The target is a DUF3006 domain-containing protein from Eubacteriales.

Target sequence: MKQRAIVDRFEGEFIILECDDGKYIKINRANAPAMVGEGMVVWYEDDRILSIDEAETARQEYDLQKRFERLLGRRNLM

Starting antibody Fv, with heavy (H:) and light (L:) chains each numbered sequentially: VH: EVQLVQSGAEVKKPGASVKVSCKASGYIFTRSNIYWVRQAPGQGLEWIGEISPRSGNTNFNEKFKSRATLTVDTSTSTAYLELSSLRSEDTAVYYCARGAYFEYWGQGTLVTVSS VL: DIQMTQSPSSLSASVGDRVTITCKASQNVYENLAWFQQKPGKAPKGLIYSADSLQSGVPSRFSGSGSGTDFTLTISSLQPEDFATYYCQQIWAYPLTFGQGTKVEIK

In silico complex, binder last:
Amino acid sequence: MKQRAIVDRFEGEFIILECDDGKYIKINRANAPAMVGEGMVVWYEDDRILSIDEAETARQEYDLQKRFERLLGRRNLM
Amino acid sequence: EVQLVQSGAEVKKPGASVKVSCKASGYIFTRSNIYWVRQAPGQGLEWIGEISPRSGNTNFNEKFKSRATLTVDTSTSTAYLELSSLRSEDTAVYYCARGAYFEYWGQGTLVTVSS
Amino acid sequence: DIQMTQSPSSLSASVGDRVTITCKASQNVYENLAWFQQKPGKAPKGLIYSADSLQSGVPSRFSGSGSGTDFTLTISSLQPEDFATYYCQQIWAYPLTFGQGTKVEIK
């Protein structure tokens, strides 16, 4: 019923979500929390974003930061 | 650890402007919006607006839109709130915050507007 | 704008009491509601997000419930450090709005 997705981008009045299977869907901004933003992990059902998954968003941001640090050739001193 | 450190207290006269800074550390600055909230003495919390450091996009409470300016300096990981045409009722503690649920808050900046 | 109305505006309670604070939204905000604690002279601290989810590091005596327009924060056994003012906030629609606050005082 509820499914997780990642906010990929905004196109006009639409939010584009990347689903776990790699497919993309669009949700009208009127059917989403005001605070939704790119890179956030969200729970959606039908044509509505119900909530932001703060814990998983934070976890994914951490993983991305670690990969970014490796690409810059920096030692993992942090 | 995420930290938001704000500039010091300010005393202003009516009609002046104030610029409050909020220096962020402990996370990638461009990955999270910065929110501004104020609290008049003895009163509740009032949302002023938000800015995306990545895009520069802003959203404002309409009450402040004509007088408030939100900016960021990504090279210093610092956000700024500028409020112009100050009145005595703008006396408040001004906070910056980040995270979709306002998880992290700065220590607050008292702005006093008196004649 | 979505108005957030808290009840009561203040209350007096003893250590060990069960405390319940309510928050009503003037429009459906679904589960997009947060609760904050604020002590005098300090910035607010997040307690509950998404109506019922506990923020990291928040003691389990705090809990949230509700959806739509009616929400409740409960402190199951009040501790000395819980005397503070509590705010709800909706994040469903701009402008983001807070309740007027509920002050919890020692009896």

All structures and effects described here are model predictions, and none has been checked by experiment.

The first variant is H:A100V/L:I91L. H:Ala100 rests on target Met40 and Ile52, while L:Ile91 lies against target Met35 and shares a backbone hydrogen bond with Ala34. Computed binding holds level, so the starting design remains the template. The valine also reaches target Met35 and Glu54, but the leucine loses the backbone bond, and these effects may cancel.

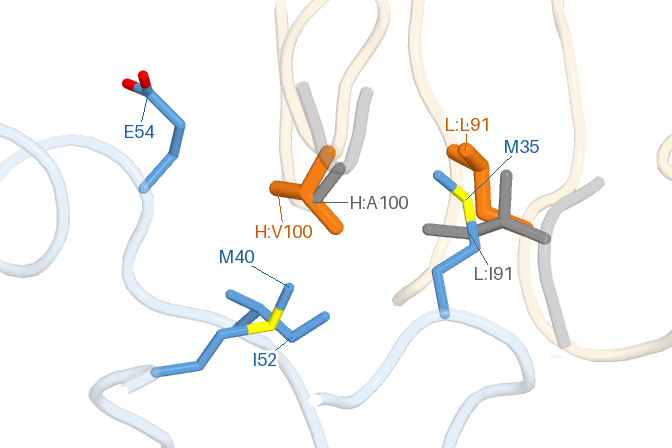
H:A100V/L:I91L with target Met35, Met40, Ile52 and Glu54, showing old side chains in gray, new ones in orange and target residues in blue. The close-ups each come from a single predicted structure, whose polar contacts are dashed; the text goes by what most predictions agree on, which may be fewer bonds.

In H:Y35R/H:G99L/H:F102V/L:Y30K, H:Tyr35 and H:Phe102 start out against target Met35, H:Gly99 grazes it, and L:Tyr30 leans on target Arg48. Computed binding goes down sharply, and no reliable complex is predicted. Stripping rings from around the methionine and putting a lysine near an arginine are both plausible causes.

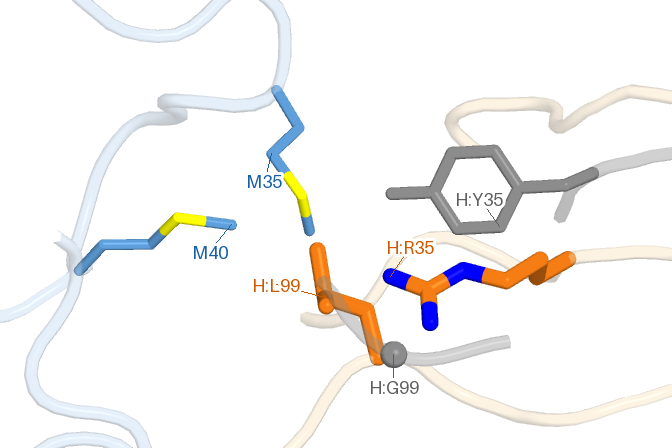
H:Y35R/H:G99L with target Met35 and Met40.

H:R98E/H:E103D/L:N32D/L:Y94F alters heavy-chain residues near target Glu61 and Glu54, and light-chain residues touching target Pro33 and Ala34, respectively. Computed binding goes far down, leaving the docking uncertain. Extra negative charge may suit this acidic surface poorly, though no single change can be blamed.

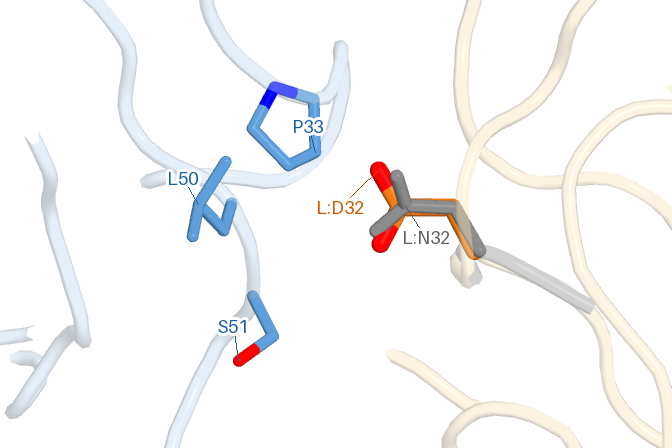
L:N32D, overlaid on the template's pose, with target Pro33, Leu50 and Ser51.

Next comes H:E50S/L:I91V/L:A93E/L:L96Y. L:Ile91 and L:Leu96 press on target Met35, which H:Glu50 only brushes, and L:Ala93 skims target Ala34. Computed binding goes down steeply. There is no dependable structure to inspect, but reshaping several neighbours of Met35 at once may spoil its fit.

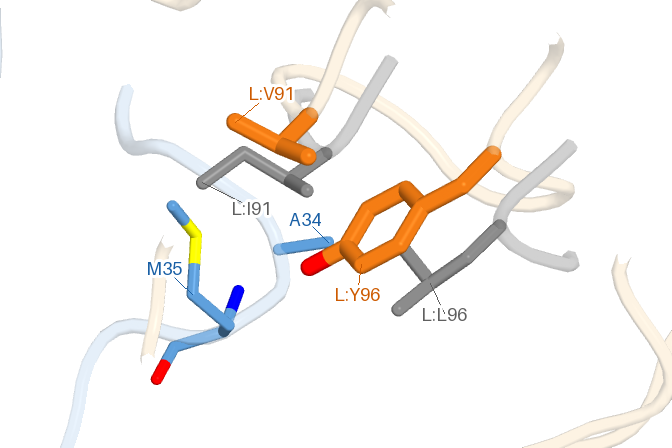
L:I91V/L:L96Y with target Ala34 and Met35.

H:R98K/L:Y94F replaces an arginine at the fringe of target Glu61 and a tyrosine that touches target Ala34 and hydrogen-bonds to its backbone. Computed binding goes up, and this becomes the template. L:Phe94 contacts both Ala34 and Met35, while H:Lys98 has no stable partner here. L:Glu31 gains a salt bridge to target Lys2, and H:Phe102 slips off Met35. A nonpolar ring may suit the Ala34–Met35 patch, although the two changes share the credit.

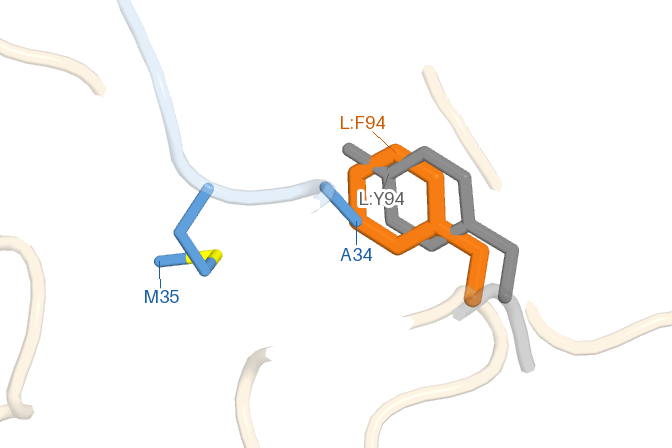
L:Y94F with target Ala34 and Met35.

L:Y49H acts on a framework tyrosine lying against target Glu54 and Ala55. With this single change, computed binding goes down. The histidine makes no lasting contact, and other contacts with target Met40, Leu64 and the Ile52 backbone disappear. The smaller ring probably fails to reach the start of the target helix.

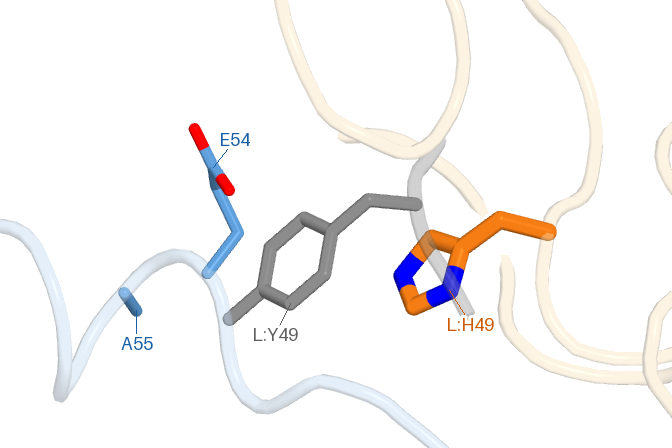
L:Y49H with target Glu54 and Ala55.

In the template for H:R54K/H:E103S/L:N32S/L:F94Y, H:Arg54 pairs with target Glu38 and H:Glu103 sits against the like-charged target Glu54. L:Asn32 touches target Pro33 and bonds to the Leu50 backbone, and L:Phe94 covers Ala34 and Met35. Computed binding is essentially unchanged, and the template stays. The lysine preserves the salt bridge and the tyrosine the packing. H:Ser103 hydrogen-bonds to Glu54, a gain perhaps offset by the looser contact of L:Ser32.

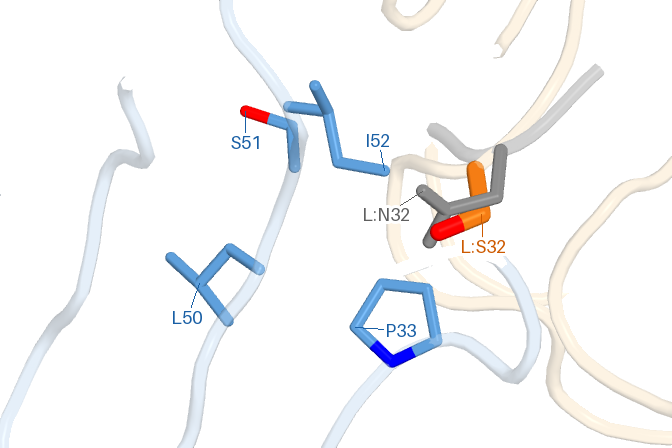
L:N32S with target Pro33, Leu50, Ser51 and Ile52.

H:E103A changes only the glutamate that crowds target Glu54. Computed binding goes up, and the change is carried forward. Alanine makes minimal contact, so the benefit most likely comes from removing repulsion between two carboxylates.

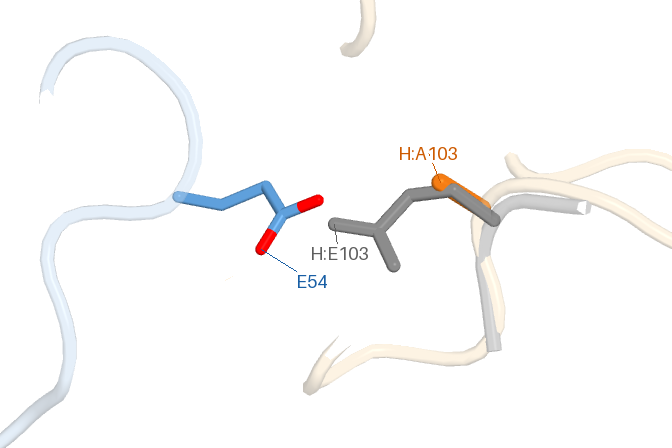
H:E103A with target Glu54.

H:E50W/L:Y49S swaps a glutamate at the edge of target Met35 and the tyrosine that now spans target Asp53 to Ala55, bonding to the Ala55 backbone. Down goes computed binding. The tryptophan finds no consistent partner and the serine only grazes Glu54, again suggesting that L:49 needs reach.

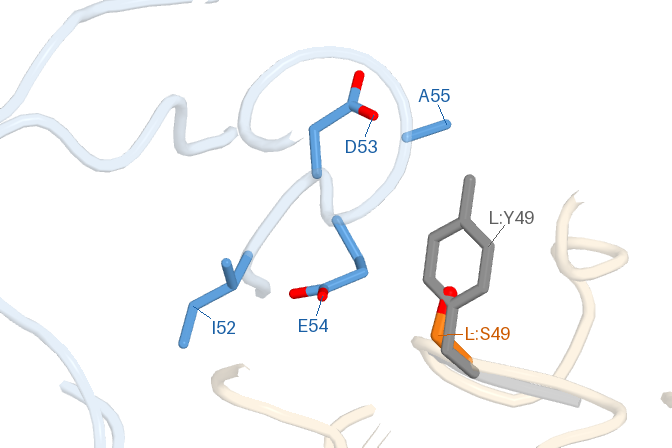
L:Y49S with target Ile52, Asp53, Glu54 and Ala55.

L:A93Q lengthens a residue in marginal contact with target Ala34. Computed binding stays about where it was, and the change is not kept. Glutamine is just as peripheral, probably because it points away from the target.

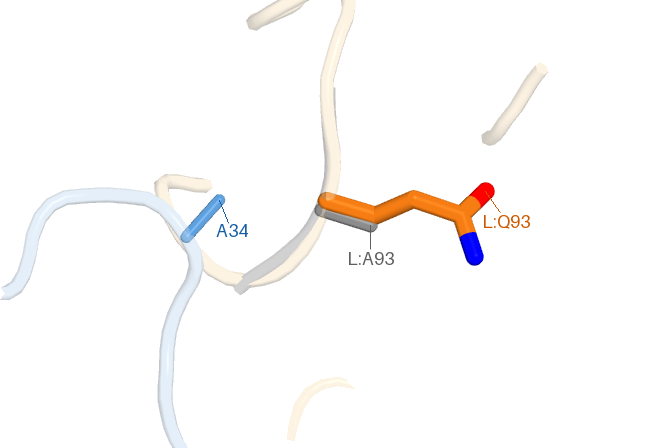
L:A93Q with target Ala34.

H:G26A adds a methyl group to a glycine that skims target Gln65. This makes no real difference to computed binding, and the glycine is retained. Alanine seems too distant to add useful packing.

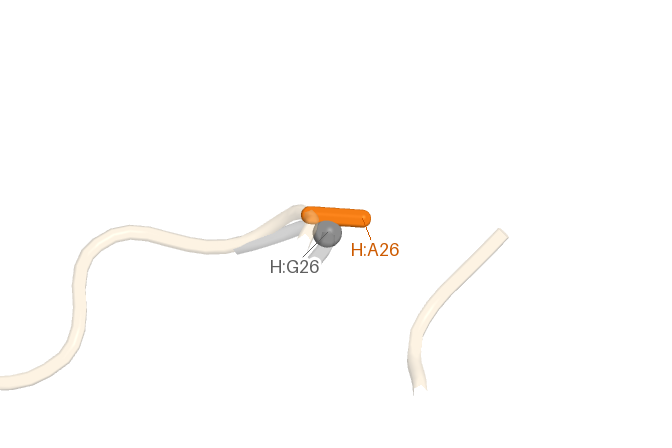
H:G26A, with no target residue near enough to be drawn.

H:A100S/H:A103K replaces two alanines, the first against target Met40 and Ile52, the second just within reach of target Glu54. Computed binding holds steady, as does the template. The serine keeps Met40 but loses Ile52. The lysine lies along Glu54 without forming a salt bridge, so its opposite charge apparently adds little.

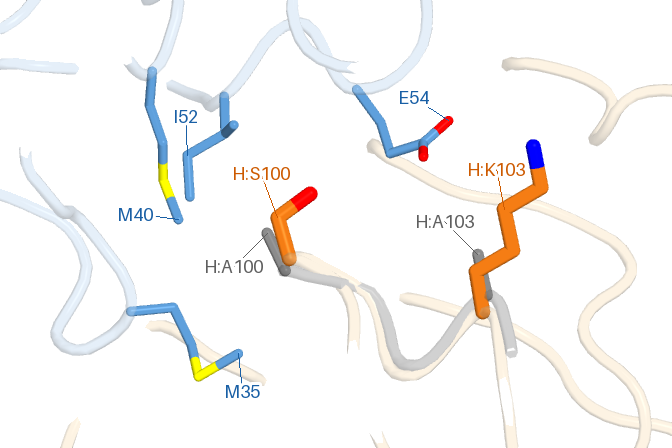
H:A100S/H:A103K with target Met35, Met40, Ile52 and Glu54.

H:G99L/L:Y49H involves the glycine bordering target Met35 and Glu54, and the tyrosine along target Asp53 to Ala55. Computed binding goes down heavily, with no trustworthy placement of the antibody. The histidine alone cost less in an earlier template, so the leucine probably adds harm, perhaps by distorting the third heavy-chain loop.

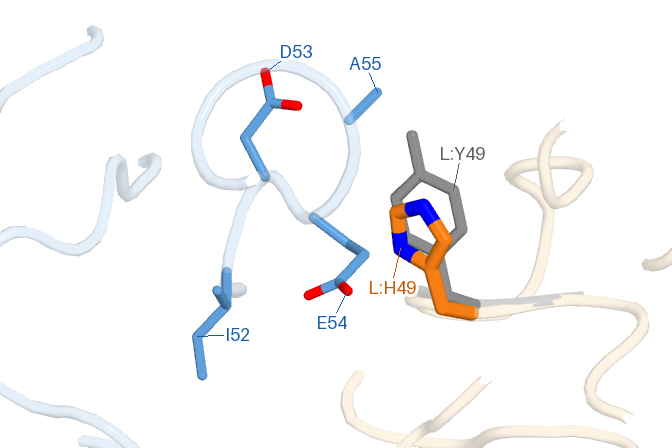
L:Y49H, overlaid on the template's pose, with target Ile52, Asp53, Glu54 and Ala55.

H:G99R/L:E31L/L:N32G/L:Y49M revisits those two positions and also replaces L:Glu31, paired with target Lys2, and L:Asn32, which contacts target Pro33 and Leu50. Computed binding goes down. The arginine remains peripheral, the leucine gives up the salt bridge, the glycine loses hold, and the methionine keeps only Glu54. These lost light-chain contacts could account for the decline.

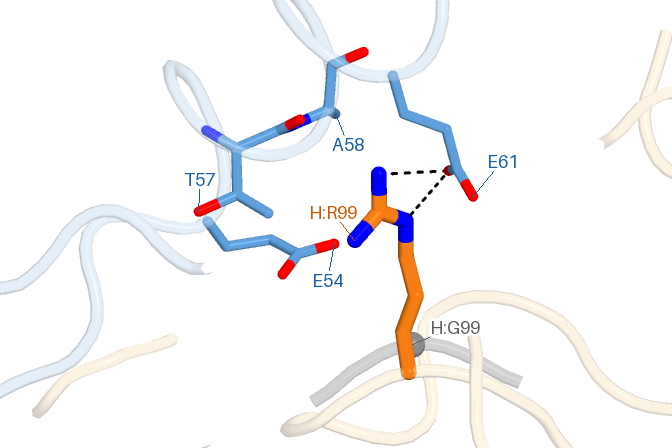
H:G99R with target Glu54, Thr57, Ala58 and Glu61.

H:A100N/L:N32Q enlarges the alanine on target Met40 and Ile52 and the asparagine bonded to the target Leu50 backbone. Computed binding goes down a long way, and the complex is no longer well defined. An amide may sit badly on the nonpolar patch, or glutamine may be too long for the backbone bond.

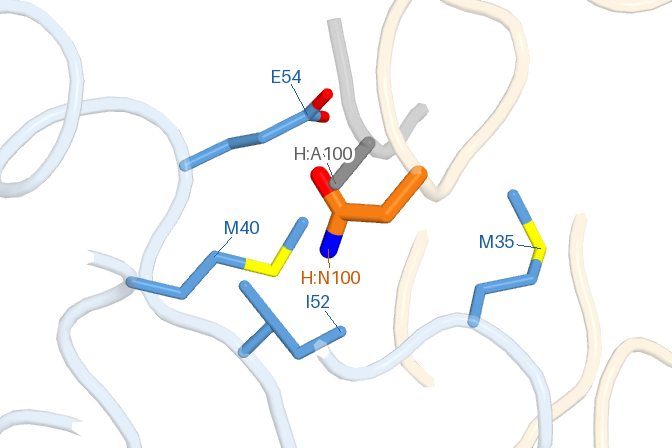
H:A100N with target Met35, Met40, Ile52 and Glu54.

L:N32S/L:Y49E/L:Q55R/L:L96V changes the asparagine at target Pro33 and Leu50, the tyrosine along target Asp53 to Ala55, a glutamine grazing target Glu54 and a leucine on target Met35. Computed binding goes up substantially, making this the template. L:Ser32 keeps both contacts and adds a backbone-to-backbone bond with Leu50. L:Glu49 hydrogen-bonds to the Glu54 and Ala55 backbone despite the nearby Asp53, as a carboxylate can at the start of a helix. L:Arg55 makes no persistent contact, L:Val96 draws back from Met35, and H:Tyr101 gains a bond to the target Ile52 backbone. This network plausibly explains the gain, but L:N32S appeared earlier in a neutral combination, and no change here is isolated.

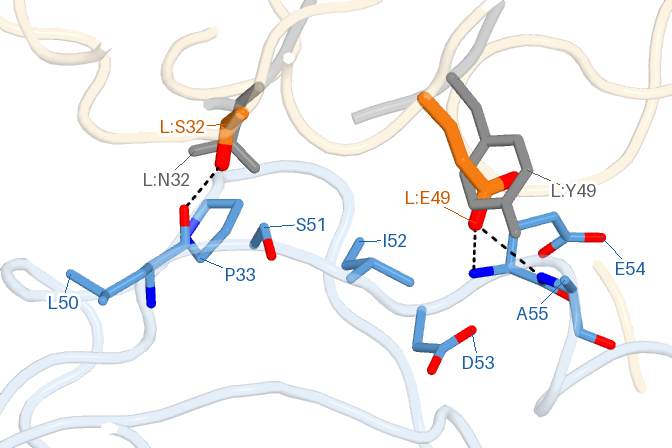
L:Y49E/L:N32S with target Pro33 and Leu50 through Ala55.

L:S50Y replaces a serine that hydrogen-bonds to target Ser51 and the Ile52 backbone. Computed binding goes down markedly. The tyrosine lies on Leu50 and Ser51 but makes neither bond, and H:Ala100 and H:Tyr101 lose their packing on target Glu54. New contacts with Met35 and Met40 do not compensate, suggesting that this site needs a small polar group.

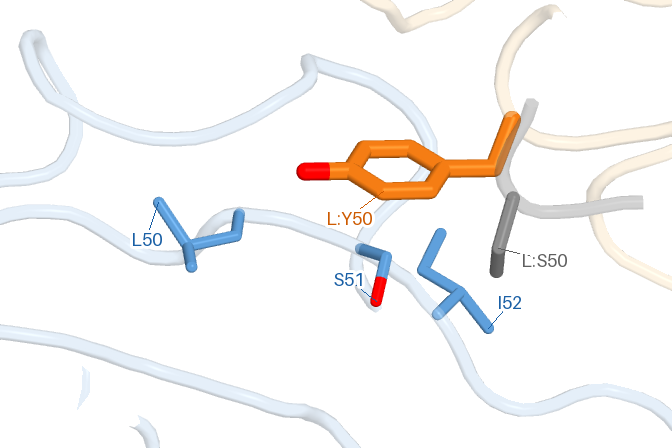
L:S50Y with target Leu50, Ser51 and Ile52.

H:K98H/L:I91M changes a lysine now salt-bridged to target Glu61 and an isoleucine touching target Met35 and Ile52, its backbone bonded to Ala34. The result is a large step down in computed binding. Histidine, shorter and mostly neutral, loses the salt bridge, and H:Tyr27 also leaves Glu61. Methionine keeps Ala34 and Met35 but loses Ile52. Either change could be responsible.

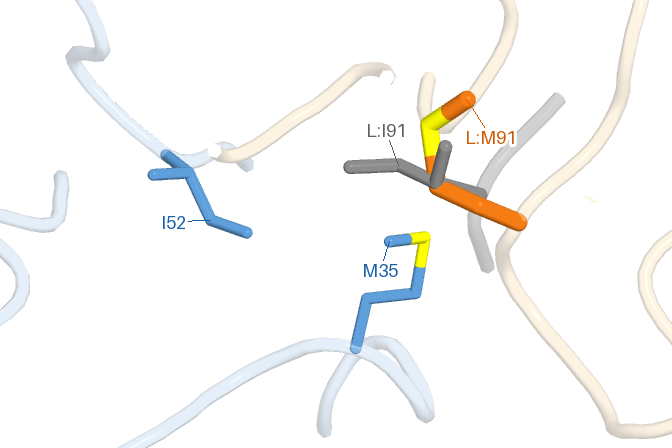
L:I91M with target Met35 and Ile52.

The best design overall carries H:R98K/H:E103A/L:N32S/L:Y49E/L:Q55R/L:Y94F/L:L96V. Its interface is confidently modelled, and its computed binding is far above that of the start.

Final sequence: VH: EVQLVQSGAEVKKPGASVKVSCKASGYIFTRSNIYWVRQAPGQGLEWIGEISPRSGNTNFNEKFKSRATLTVDTSTSTAYLELSSLRSEDTAVYYCAKGAYFAYWGQGTLVTVSS VL: DIQMTQSPSSLSASVGDRVTITCKASQNVYESLAWFQQKPGKAPKGLIESADSLRSGVPSRFSGSGSGTDFTLTISSLQPEDFATYYCQQIWAFPVTFGQGTKVEIK

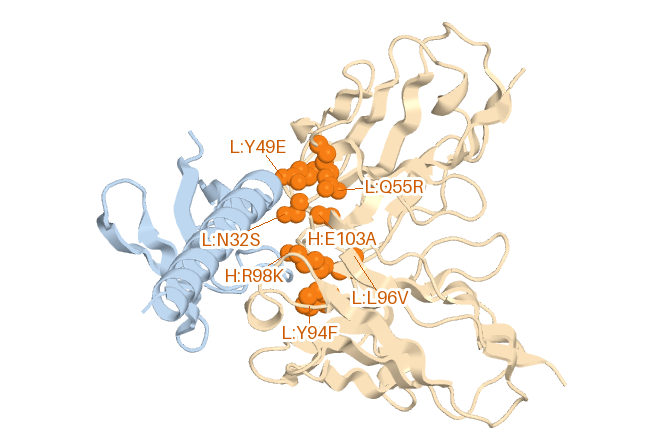
The whole final complex, with the target in pale blue, the binder in pale orange and side chains that differ from the start as orange spheres.

The predictions favor a binder that surrounds target Met35 with nonpolar side chains, here H:Tyr35, H:Phe102, L:Ile91 and L:Phe94, while L:Ile91 and L:Trp92 bond to the Ala34 backbone. Along target Leu50 to Ala55, they favor backbone hydrogen bonds, supplied by small serines at L:32 and L:50, by H:Tyr101 and by L:Glu49. Tyrosine also serves at L:49, whereas every variant with histidine, serine or methionine there fares worse.

Around the edge, the favored design pairs H:Arg54 with target Glu38, H:Lys98 with target Glu61 and L:Glu31 with target Lys2. Glycine at H:99 and alanine at H:100 remain the safest choices, while H:26 and L:93 tolerate the changes tried. The clearest things to avoid are an acid at H:103 facing target Glu54 and a bulky ring at L:50, with weaker evidence against remodelling several neighbours of Met35 together.